Side-chain edits at the interface of a nanobody with a heavy-metal chelation domain-containing protein

The target, a heavy-metal chelation domain-containing protein from Thermodesulfobacteriota, was represented by this sequence: MTRRTAEPDGMFGRLQARLDVRLAAAGHRDVGVRVETAPERWPGIACLGPVPARFVLRARVGEAEGFCVSPLAVRYEGPLGDLARRPAEVPAERARLLAAINAYLAWRRELVVAPRLCSVAGTAACAAQFAERYGPGGGPPCACLVGTHSCLYEALSTVRPLICLGERSALTDLPEAVGRCRTVLVGAGGLVQGVWDRVGPRLAPGTRVVAYGVGIAGAARLLGWEHHCPEA

The binder was a 118-residue nanobody that began as: QVQLVESGGGLVQAGGSLRLSCVVSGSSVSTNSVGWYRQAPGKQRELVAAILSDNIIAYVDSVKGRFTISKDNAKKTVYLQMNSLKPEDTADYFCNLDEEGPAQREVWGQGTQVTVSS

A model of the two together, with the target as the first chain:
């Protein structure tokens, strides 16, 4: 069999292919997108853990906007189709793509909850609602949190055992740890930093995957994932 | 285990027609996205046509109006009717299935060669 050109068949290669098929089907490969660093500070960024300088990327398609947090400033202006076919090999490029997907699907009115930047109070209320929904009364004995989210970790860890999988996790027992968690919560950081590529293939059948937060909304739509963002 | 087997390729004169078939086993064509891609020598693999999981159909501009993608859910088969073939359509054609859901898989067939002589 002839080898396909993309070296890893990772999450972002599949996201890009799904985006490109949808753009082709709609005749939208030439639709323009602009991605730039937003001037606004996002108060909820503190919940994303201690990291080097972080940027909020804002994508725009027509009047619609989409956001994703990035470890580096990055920009793009041009056709969506070119961005969909450009490899997203580093976290900043992945965040740029997620922001663009969010803007495009918002422009198409395909997102259930419009992306927006949450306040500190909104972020804390969101984490509390997740803990109530996925706490002892809401599900199995263990949950997996993919991607760093300190506010959600704190809210959930008071009510159940929680496994946290981040970019730097030493995961010697990853297959067994993930297999015991029947609920996996995944955020944009878990995709951007490549953590999902280690987790997804190891899920037991029937595991519930819930995407959380605004940065992952468009990817969740393209992937057919359950998405939960309890506050606007 | 999901497997895709292509057939129907061959040598044809310009202006002719071919029908490619892709038989899918171990998965469904009704609830997943399916498609045809092609790769000419020395070039990158490119989309030709796809049926998304919500039944929206996509074509690349260079084949629109000449190629038709279809599927038969009962036979678990994806088709590509290729009419008015041109020498630039010469390539290996690959069937693709992209499963929905969180433990999704992307599966490719072995490919079938189409050669269009001038």
């Amino acid at each position: 069999m002839t080898r396909r050109t993309a070296e890893p068949d990772g999450m972002f290669g599949r996201l890009q292919a799904r985006l490109d098929v949808r753009l082709a089907a709609a005749g939208h490969r030439d639709v323009g997108v602009r991605v730039e660093t937003a001037p606004e500070r996002w108060p909820g960024i503190a919940c994303l853990g201690p990291v080097p300088a972080r940027f909020v990327l804002r994508a725009r398609v027509g009047e619609a906007e989409g956001f994703c947090v990035s470890p580096l400033a990055v920009r793009y202006e041009g056709p969506l189709g070119d961005l969909a076919r450009r490899p997203a090999e580093v976290p900043a490029e992945r965040a740029r793509l997620l922001a663009a997907i969010n803007a495009y699907l918002a422009w198409r009115r395909e997102l259930v909850v419009a992306p927006r930047l949450c306040s500190v109070a909104g972020t804390a209320a969101c984490a509390a609602q997740f803990a109530e929904r996925y706490g002892p009364g809401g599900g199995p004995p263990c949950a997996c949190l993919v991607g760093t989210h300190s506010c959600l970790y704190e809210a959930l860890s008071t009510v159940r055992p929680l496994i946290c999988l981040g970019e730097r996790s030493a995961l010697t027992d990853l297959p067994e740890a993930v297999g015991r968690c029947r609920t996996v919560l995944v955020g944009a950081g878990g995709l951007v930093q490549g953590v999902w590529d280690r987790v997804g293939p190891r899920l037991a059948p029937g595991t519930r995957v819930v995407a959380y937060g605004v940065g992952i909304a468009g990817a969740a739509r393209l992937l057919g994932w359950e998405h939960h963002c309890p506050e606007a | 285990q999901v497997q895709l087997v292509e057939s129907g390729g061959g040598l044809v004169q310009a202006g002719g027609s071919l029908r490619l078939s892709c038989v899918v086993s171990g998965s469904s064509v009704s609830t997943n996205s399916v498609g045809w891609y092609r790769q000419a020598p020395g070039k990158q693999r490119e989309l030709v046509a796809a049926i998304l999981s919500d039944n929206i159909i996509a074509y690349v501009d260079s084949v629109k109006g000449r190629f038709t993608i279809s599927k038969d859910n009962a036979k678990k088969t994806v088709y590509l009717q290729m009419n008015s073939l041109k020498p630039e359509d010469t390539a290996d054609y690959f069937c693709n299935l992209d499963e929905e859901g969180p433990a999704q898989r992307e599966v490719w067939g072995q490919g079938t060669q189409v050669t269009v002589s001038s």

The site centred on a target helix bearing R14, R18 and R22 alongside the nonpolar A17, V21, A24 and A25. It also took in the target loop residues D9 and R29 and a hydrophobic group comprising W196, V209, L223 and W225. At the start, the binder's CDR2 lay over target V21, while CDR3 met target R14 and R18. Residues are numbered sequentially along each chain, not by an antibody scheme. All structures and effects reported here came from a predictive model, and real binding may differ. Each variant was made from the parent sequence, meaning the best design up to that point.

The first variant was S33A/E106F. Binder S33, in CDR1, had no consistent contact with the target, while E106, in CDR3, lay near the similarly charged target D9. Predicted binding was stronger, and both edits were kept. A33 still made no lasting contact, but F106 rested against target D9, R14 and A17. The pose shifted, bringing binder D98 against target R18 and breaking contacts with target R22 and V209. Exchanging charge repulsion for an aromatic surface plausibly helped, although neither edit was tested alone.

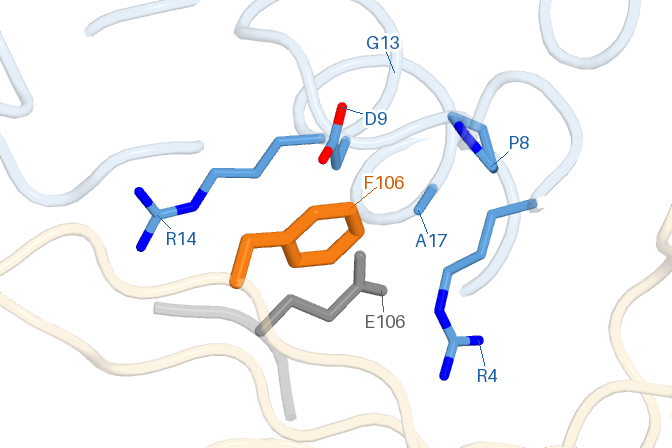
E106F near target D9, R14 and A17, with the old side chain in gray, the new one in orange and target residues in blue. Here and below, any dashes link polar atoms that lie close in one sampled model; the text goes by what most predictions agree on, which may be fewer bonds.

L52Y replaced a CDR2 leucine that touched target V21. Predicted affinity was far lower, and the leucine stayed. The complex could not be modelled reliably, so the cause was uncertain, but a rigid, bulky ring may not have fitted against the helix.

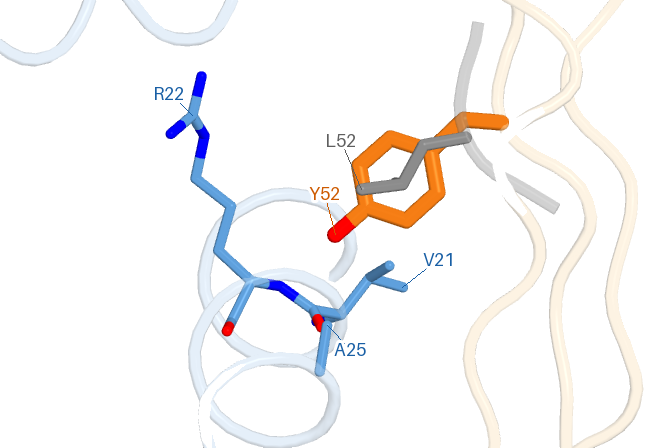
L52Y beside target V21, R22 and A25.

In I57P/F106Y, the isoleucine had only grazed target A25, whereas the phenylalanine had met target D9, R14 and A17. The pair was predicted to be harmful and was dropped. P57 had no stable contact, Y106 kept only target R14, and binder A58 lost target A24. Proline may have distorted CDR2, or the added hydroxyl may have displaced the ring; the two effects could not be separated.

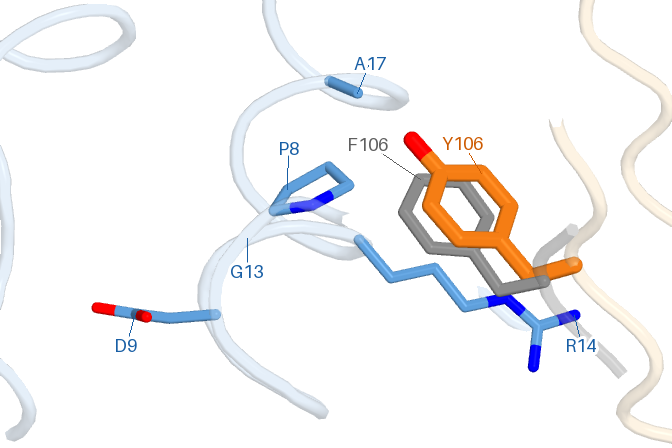
F106Y with target P8, D9, G13, R14 and A17.

I57M changed only the isoleucine at the edge of target A25. It was predicted to be harmless but offered no gain, so the parent sequence stood. Methionine brushed the same alanine just as lightly, suggesting that this side chain contributed little to the interface.

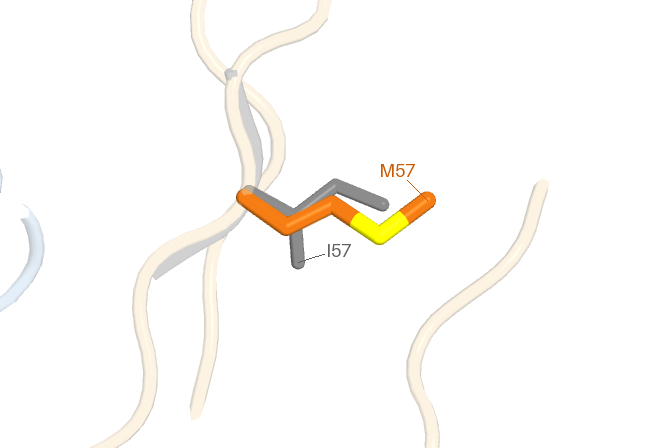
I57M, with no target residue near enough to be drawn.

A58Y put a large ring in place of a CDR2 alanine that sat against target A24 and A25. Predicted binding was much weaker, and the edit was discarded. No dependable pose emerged. Alanines facing one another let backbones approach closely, which probably left no room for tyrosine.

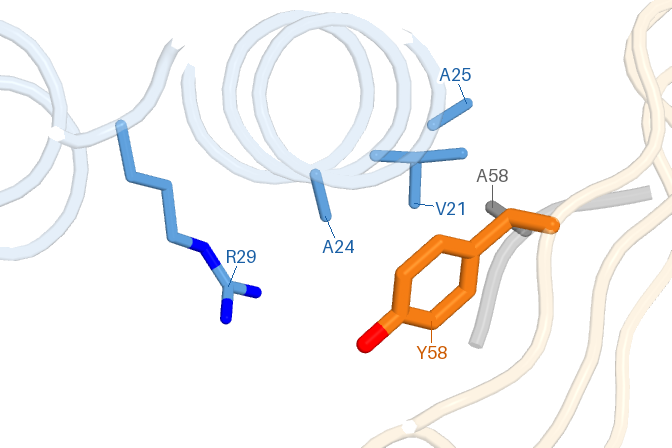
A58Y facing target V21, A24, A25 and R29.

A58G instead removed the methyl group that touched target A24 and A25. Predicted affinity was higher, and this variant became the parent sequence. G58 only skimmed target V21, A24 and A25, and binder D54 regained a salt bridge to target R22 that the earlier shift had broken. Binder D98 and F106 lost some packing with target R18 and A17, respectively. Glycine may have let CDR2 settle more favorably on the helix.

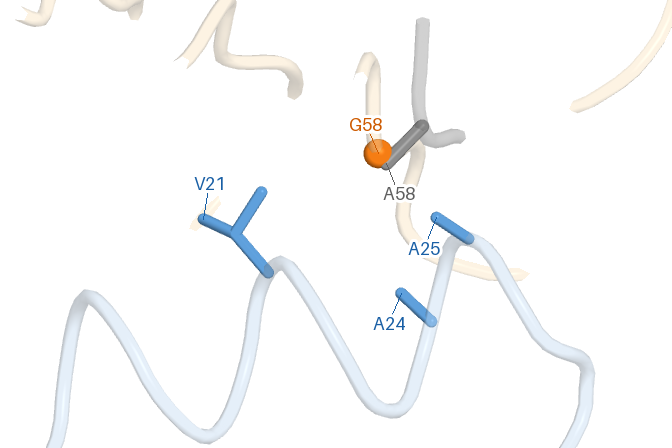
A58G facing target V21, A24 and A25.

Q104K altered a CDR3 glutamine that hydrogen-bonded to target R14 and lay against both it and target W225. The edit was predicted to be harmful and was not retained. Lysine still touched target R14 but brought positive charge close to that arginine and to R18. Repulsion likely outweighed a new contact between binder P102 and target W225.

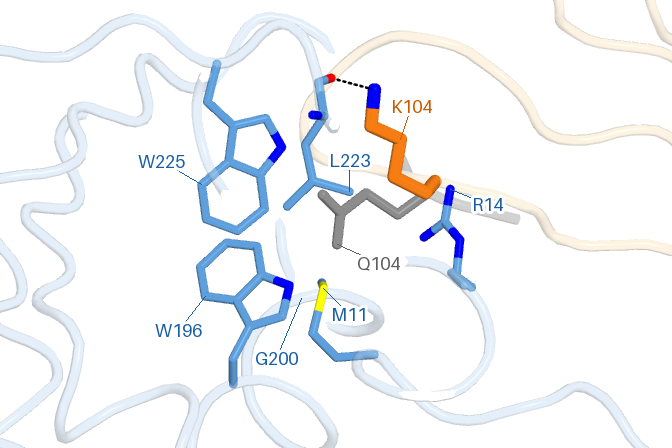
Q104K among target R14, W196, L223 and W225.

D98Q neutralized the CDR3 aspartate that formed salt bridges with target R14 and R18. Predicted affinity was lower, so the aspartate remained. Glutamine offered only a hydrogen bond to target R18, apparently a poor substitute for a carboxylate shared between arginines.

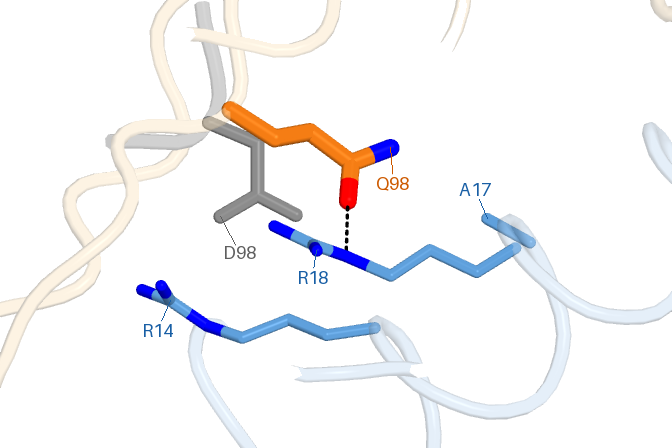
D98Q near target R14, A17 and R18.

L52M exchanged the leucine, which by then touched both V21 and R22 of the target, for an unbranched side chain. Predicted binding was weaker, and the parent sequence was unchanged. Methionine kept target V21 but lost R22, although binder D98 gained packing with target R14. Together with the tyrosine result, this suggested that leucine's shape mattered beyond its hydrophobicity.

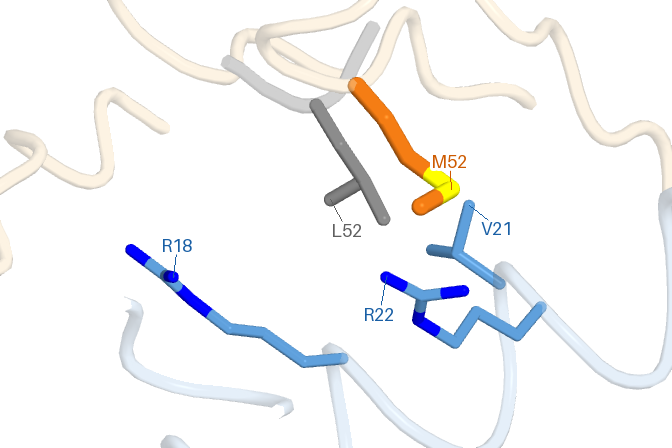
L52M beside target R18, V21 and R22.

I56L moved the branch point of a CDR2 side chain resting on target R22. It was predicted to be harmful and was set aside. Leucine reached both R22 and A25 of the target, and binder D61 gained a salt bridge to target R29, so the contacts did not explain the result.

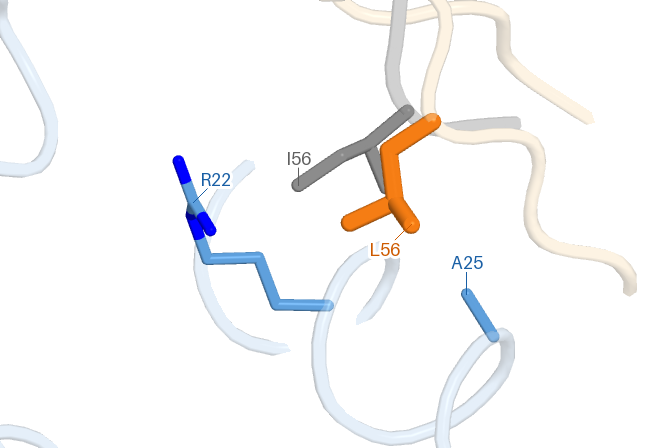
I56L next to target R22 and A25.

Q104G removed the glutamine side chain that bonded to target R14 and touched target W225. The edit was predicted to be helpful and entered the parent sequence. G104 held target R14 through a backbone hydrogen bond, while binder P102 gained contacts with target W196 and W225. Glycine's small size and flexibility may have let the proline reach the tryptophans, without the repulsion that lysine had brought.

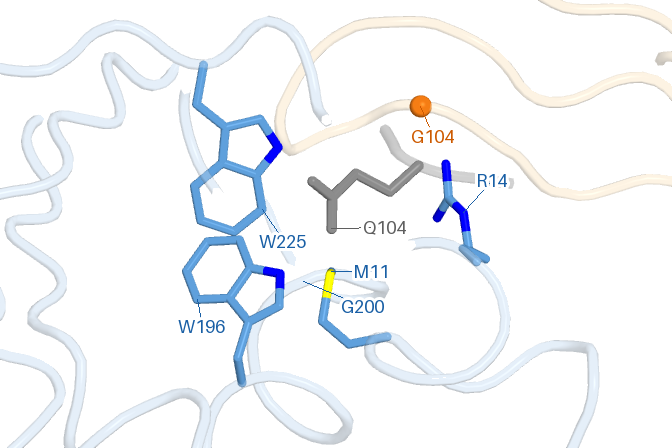
Q104G among target M11, R14, W196 and W225.

D98R reversed the charge of the aspartate that bridged target R14 and R18 and also made a backbone hydrogen bond to the latter. Predicted affinity was far lower, and the variant was rejected. It had no trustworthy pose from which to read contacts. Still, the decline from acidic to neutral to basic side chains fitted a need for negative charge between the target arginines.

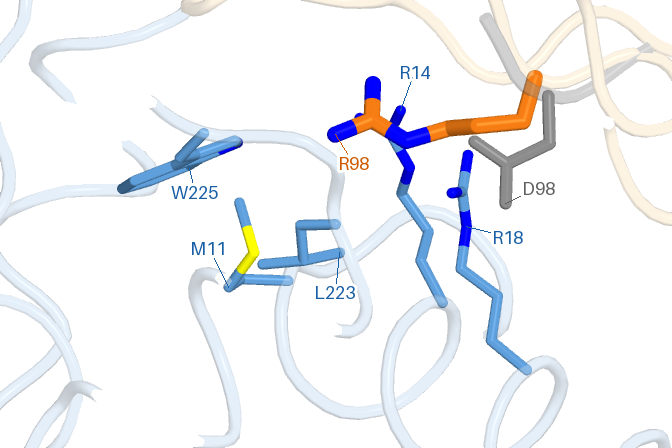
D98R laid onto the parent sequence's pose, near target R14, R18, L223 and W225.

P102L replaced the CDR3 proline lying against target W196, V209 and W225. Predicted binding was weaker, and proline was retained. Leucine kept target W196 and V209 but not W225; elsewhere, binder W108 lost its hydrogen bond to target D9 and binder L47 gained contact with target D20. The proline ring probably supplied loop shape as well as nonpolar surface.

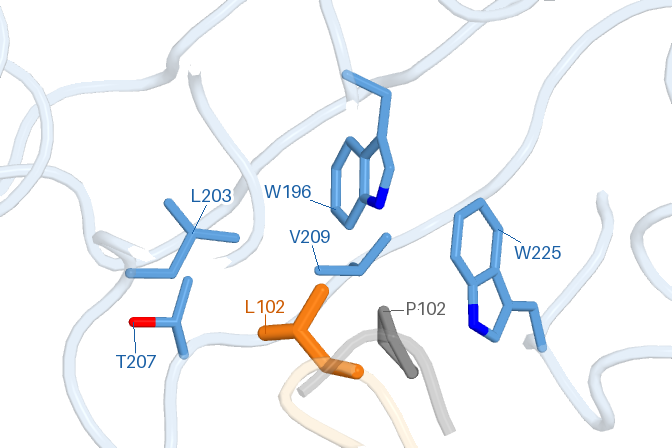
P102L with target W196, L203, V209 and W225.

E100R reversed the charge of a CDR3 glutamate paired with target R18. Predicted affinity was lower, and the edit was left behind. The new arginine made only marginal contact with target R18, and the salt bridge was gone. The penalty was smaller than for D98R, perhaps because this side chain could turn away from the positive charges.

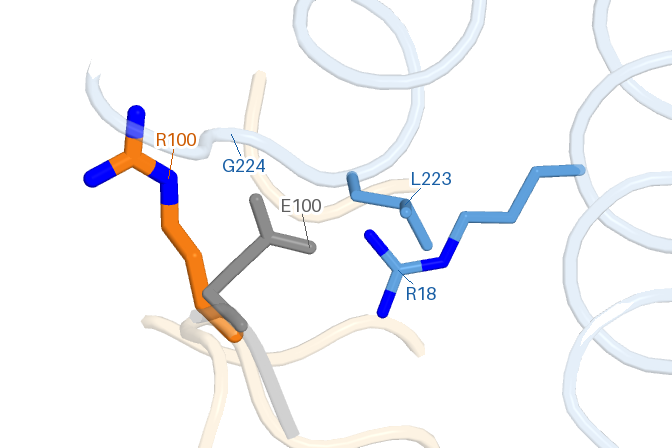
E100R near target R18, L223 and G224.

G58L/E99D enlarged the glycine that skimmed target V21, A24 and A25, and shortened a CDR3 glutamate with backbone hydrogen bonds to target R14 and R18. The combination was predicted to be very harmful and was not adopted. The binder could not be placed with confidence. Crowding at position 58 would agree with the tyrosine and glycine results, but a contribution from E99D could not be excluded.

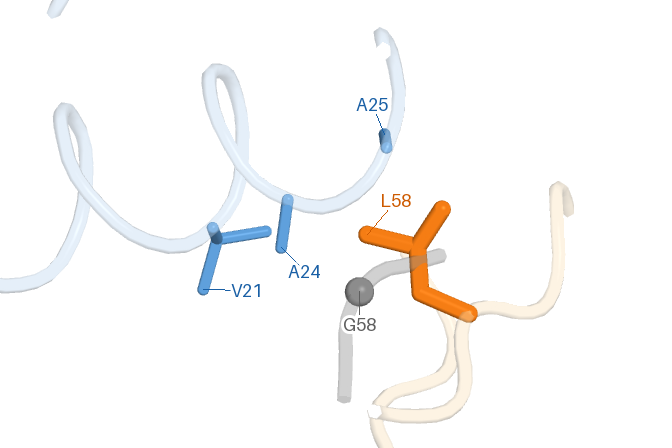
G58L facing target V21, A24 and A25.

Y59K changed a CDR2 tyrosine linked to target R29 by a backbone hydrogen bond. Predicted binding was about the same, and the parent sequence kept its tyrosine. Lysine lacked that bond and made only glancing contact with target A24, which implied that neither the bond nor the ring was essential.

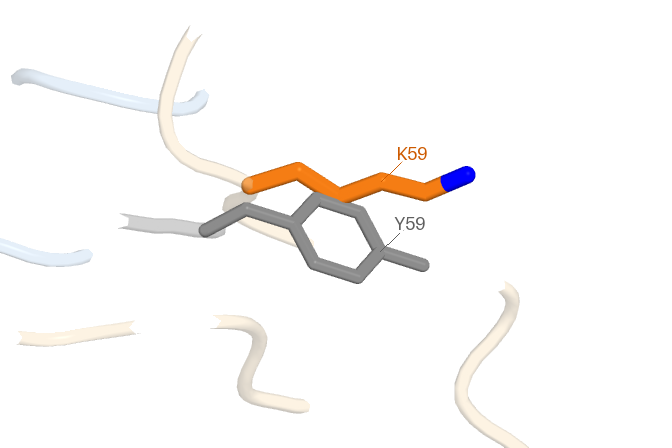
Y59K, with no target residue within drawing distance.

The best design carried S33A/A58G/Q104G/E106F. Its interface was modelled with confidence, and its predicted binding was far stronger than that of the starting nanobody. Its sequence was: QVQLVESGGGLVQAGGSLRLSCVVSGSSVSTNAVGWYRQAPGKQRELVAAILSDNIIGYVDSVKGRFTISKDNAKKTVYLQMNSLKPEDTADYFCNLDEEGPAGRFVWGQGTQVTVSS

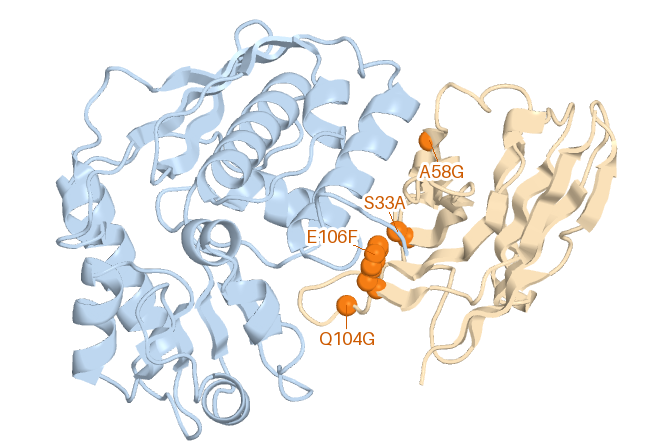
The final complex, with the target in pale blue, the binder in pale orange and side chains that differ from the start as orange spheres.

Overall, the predictions favored a binder that met the target's arginines with acidic side chains: binder D98 between target R14 and R18, and binder E100 at R18. Binder D54 and D61 paired likewise with target R22 and R29, though neither was edited. Nonpolar contacts appeared to depend on shape, with binder L52 and I56 preferred along the helix and binder P102 against target W196, V209 and W225. Phenylalanine at binder position 106, beside target P8, D9 and R14, was also favored, although only on the evidence of paired edits.

Glycine was preferred at binder positions 58 and 104, where it seemed to let neighboring residues engage, while positions 57 and 59 tolerated methionine and lysine, respectively. The predictions argued against bulky side chains at 52 and 58, loss of the acid at 98 or the proline at 102, and positive charge at 98, 100 or 104.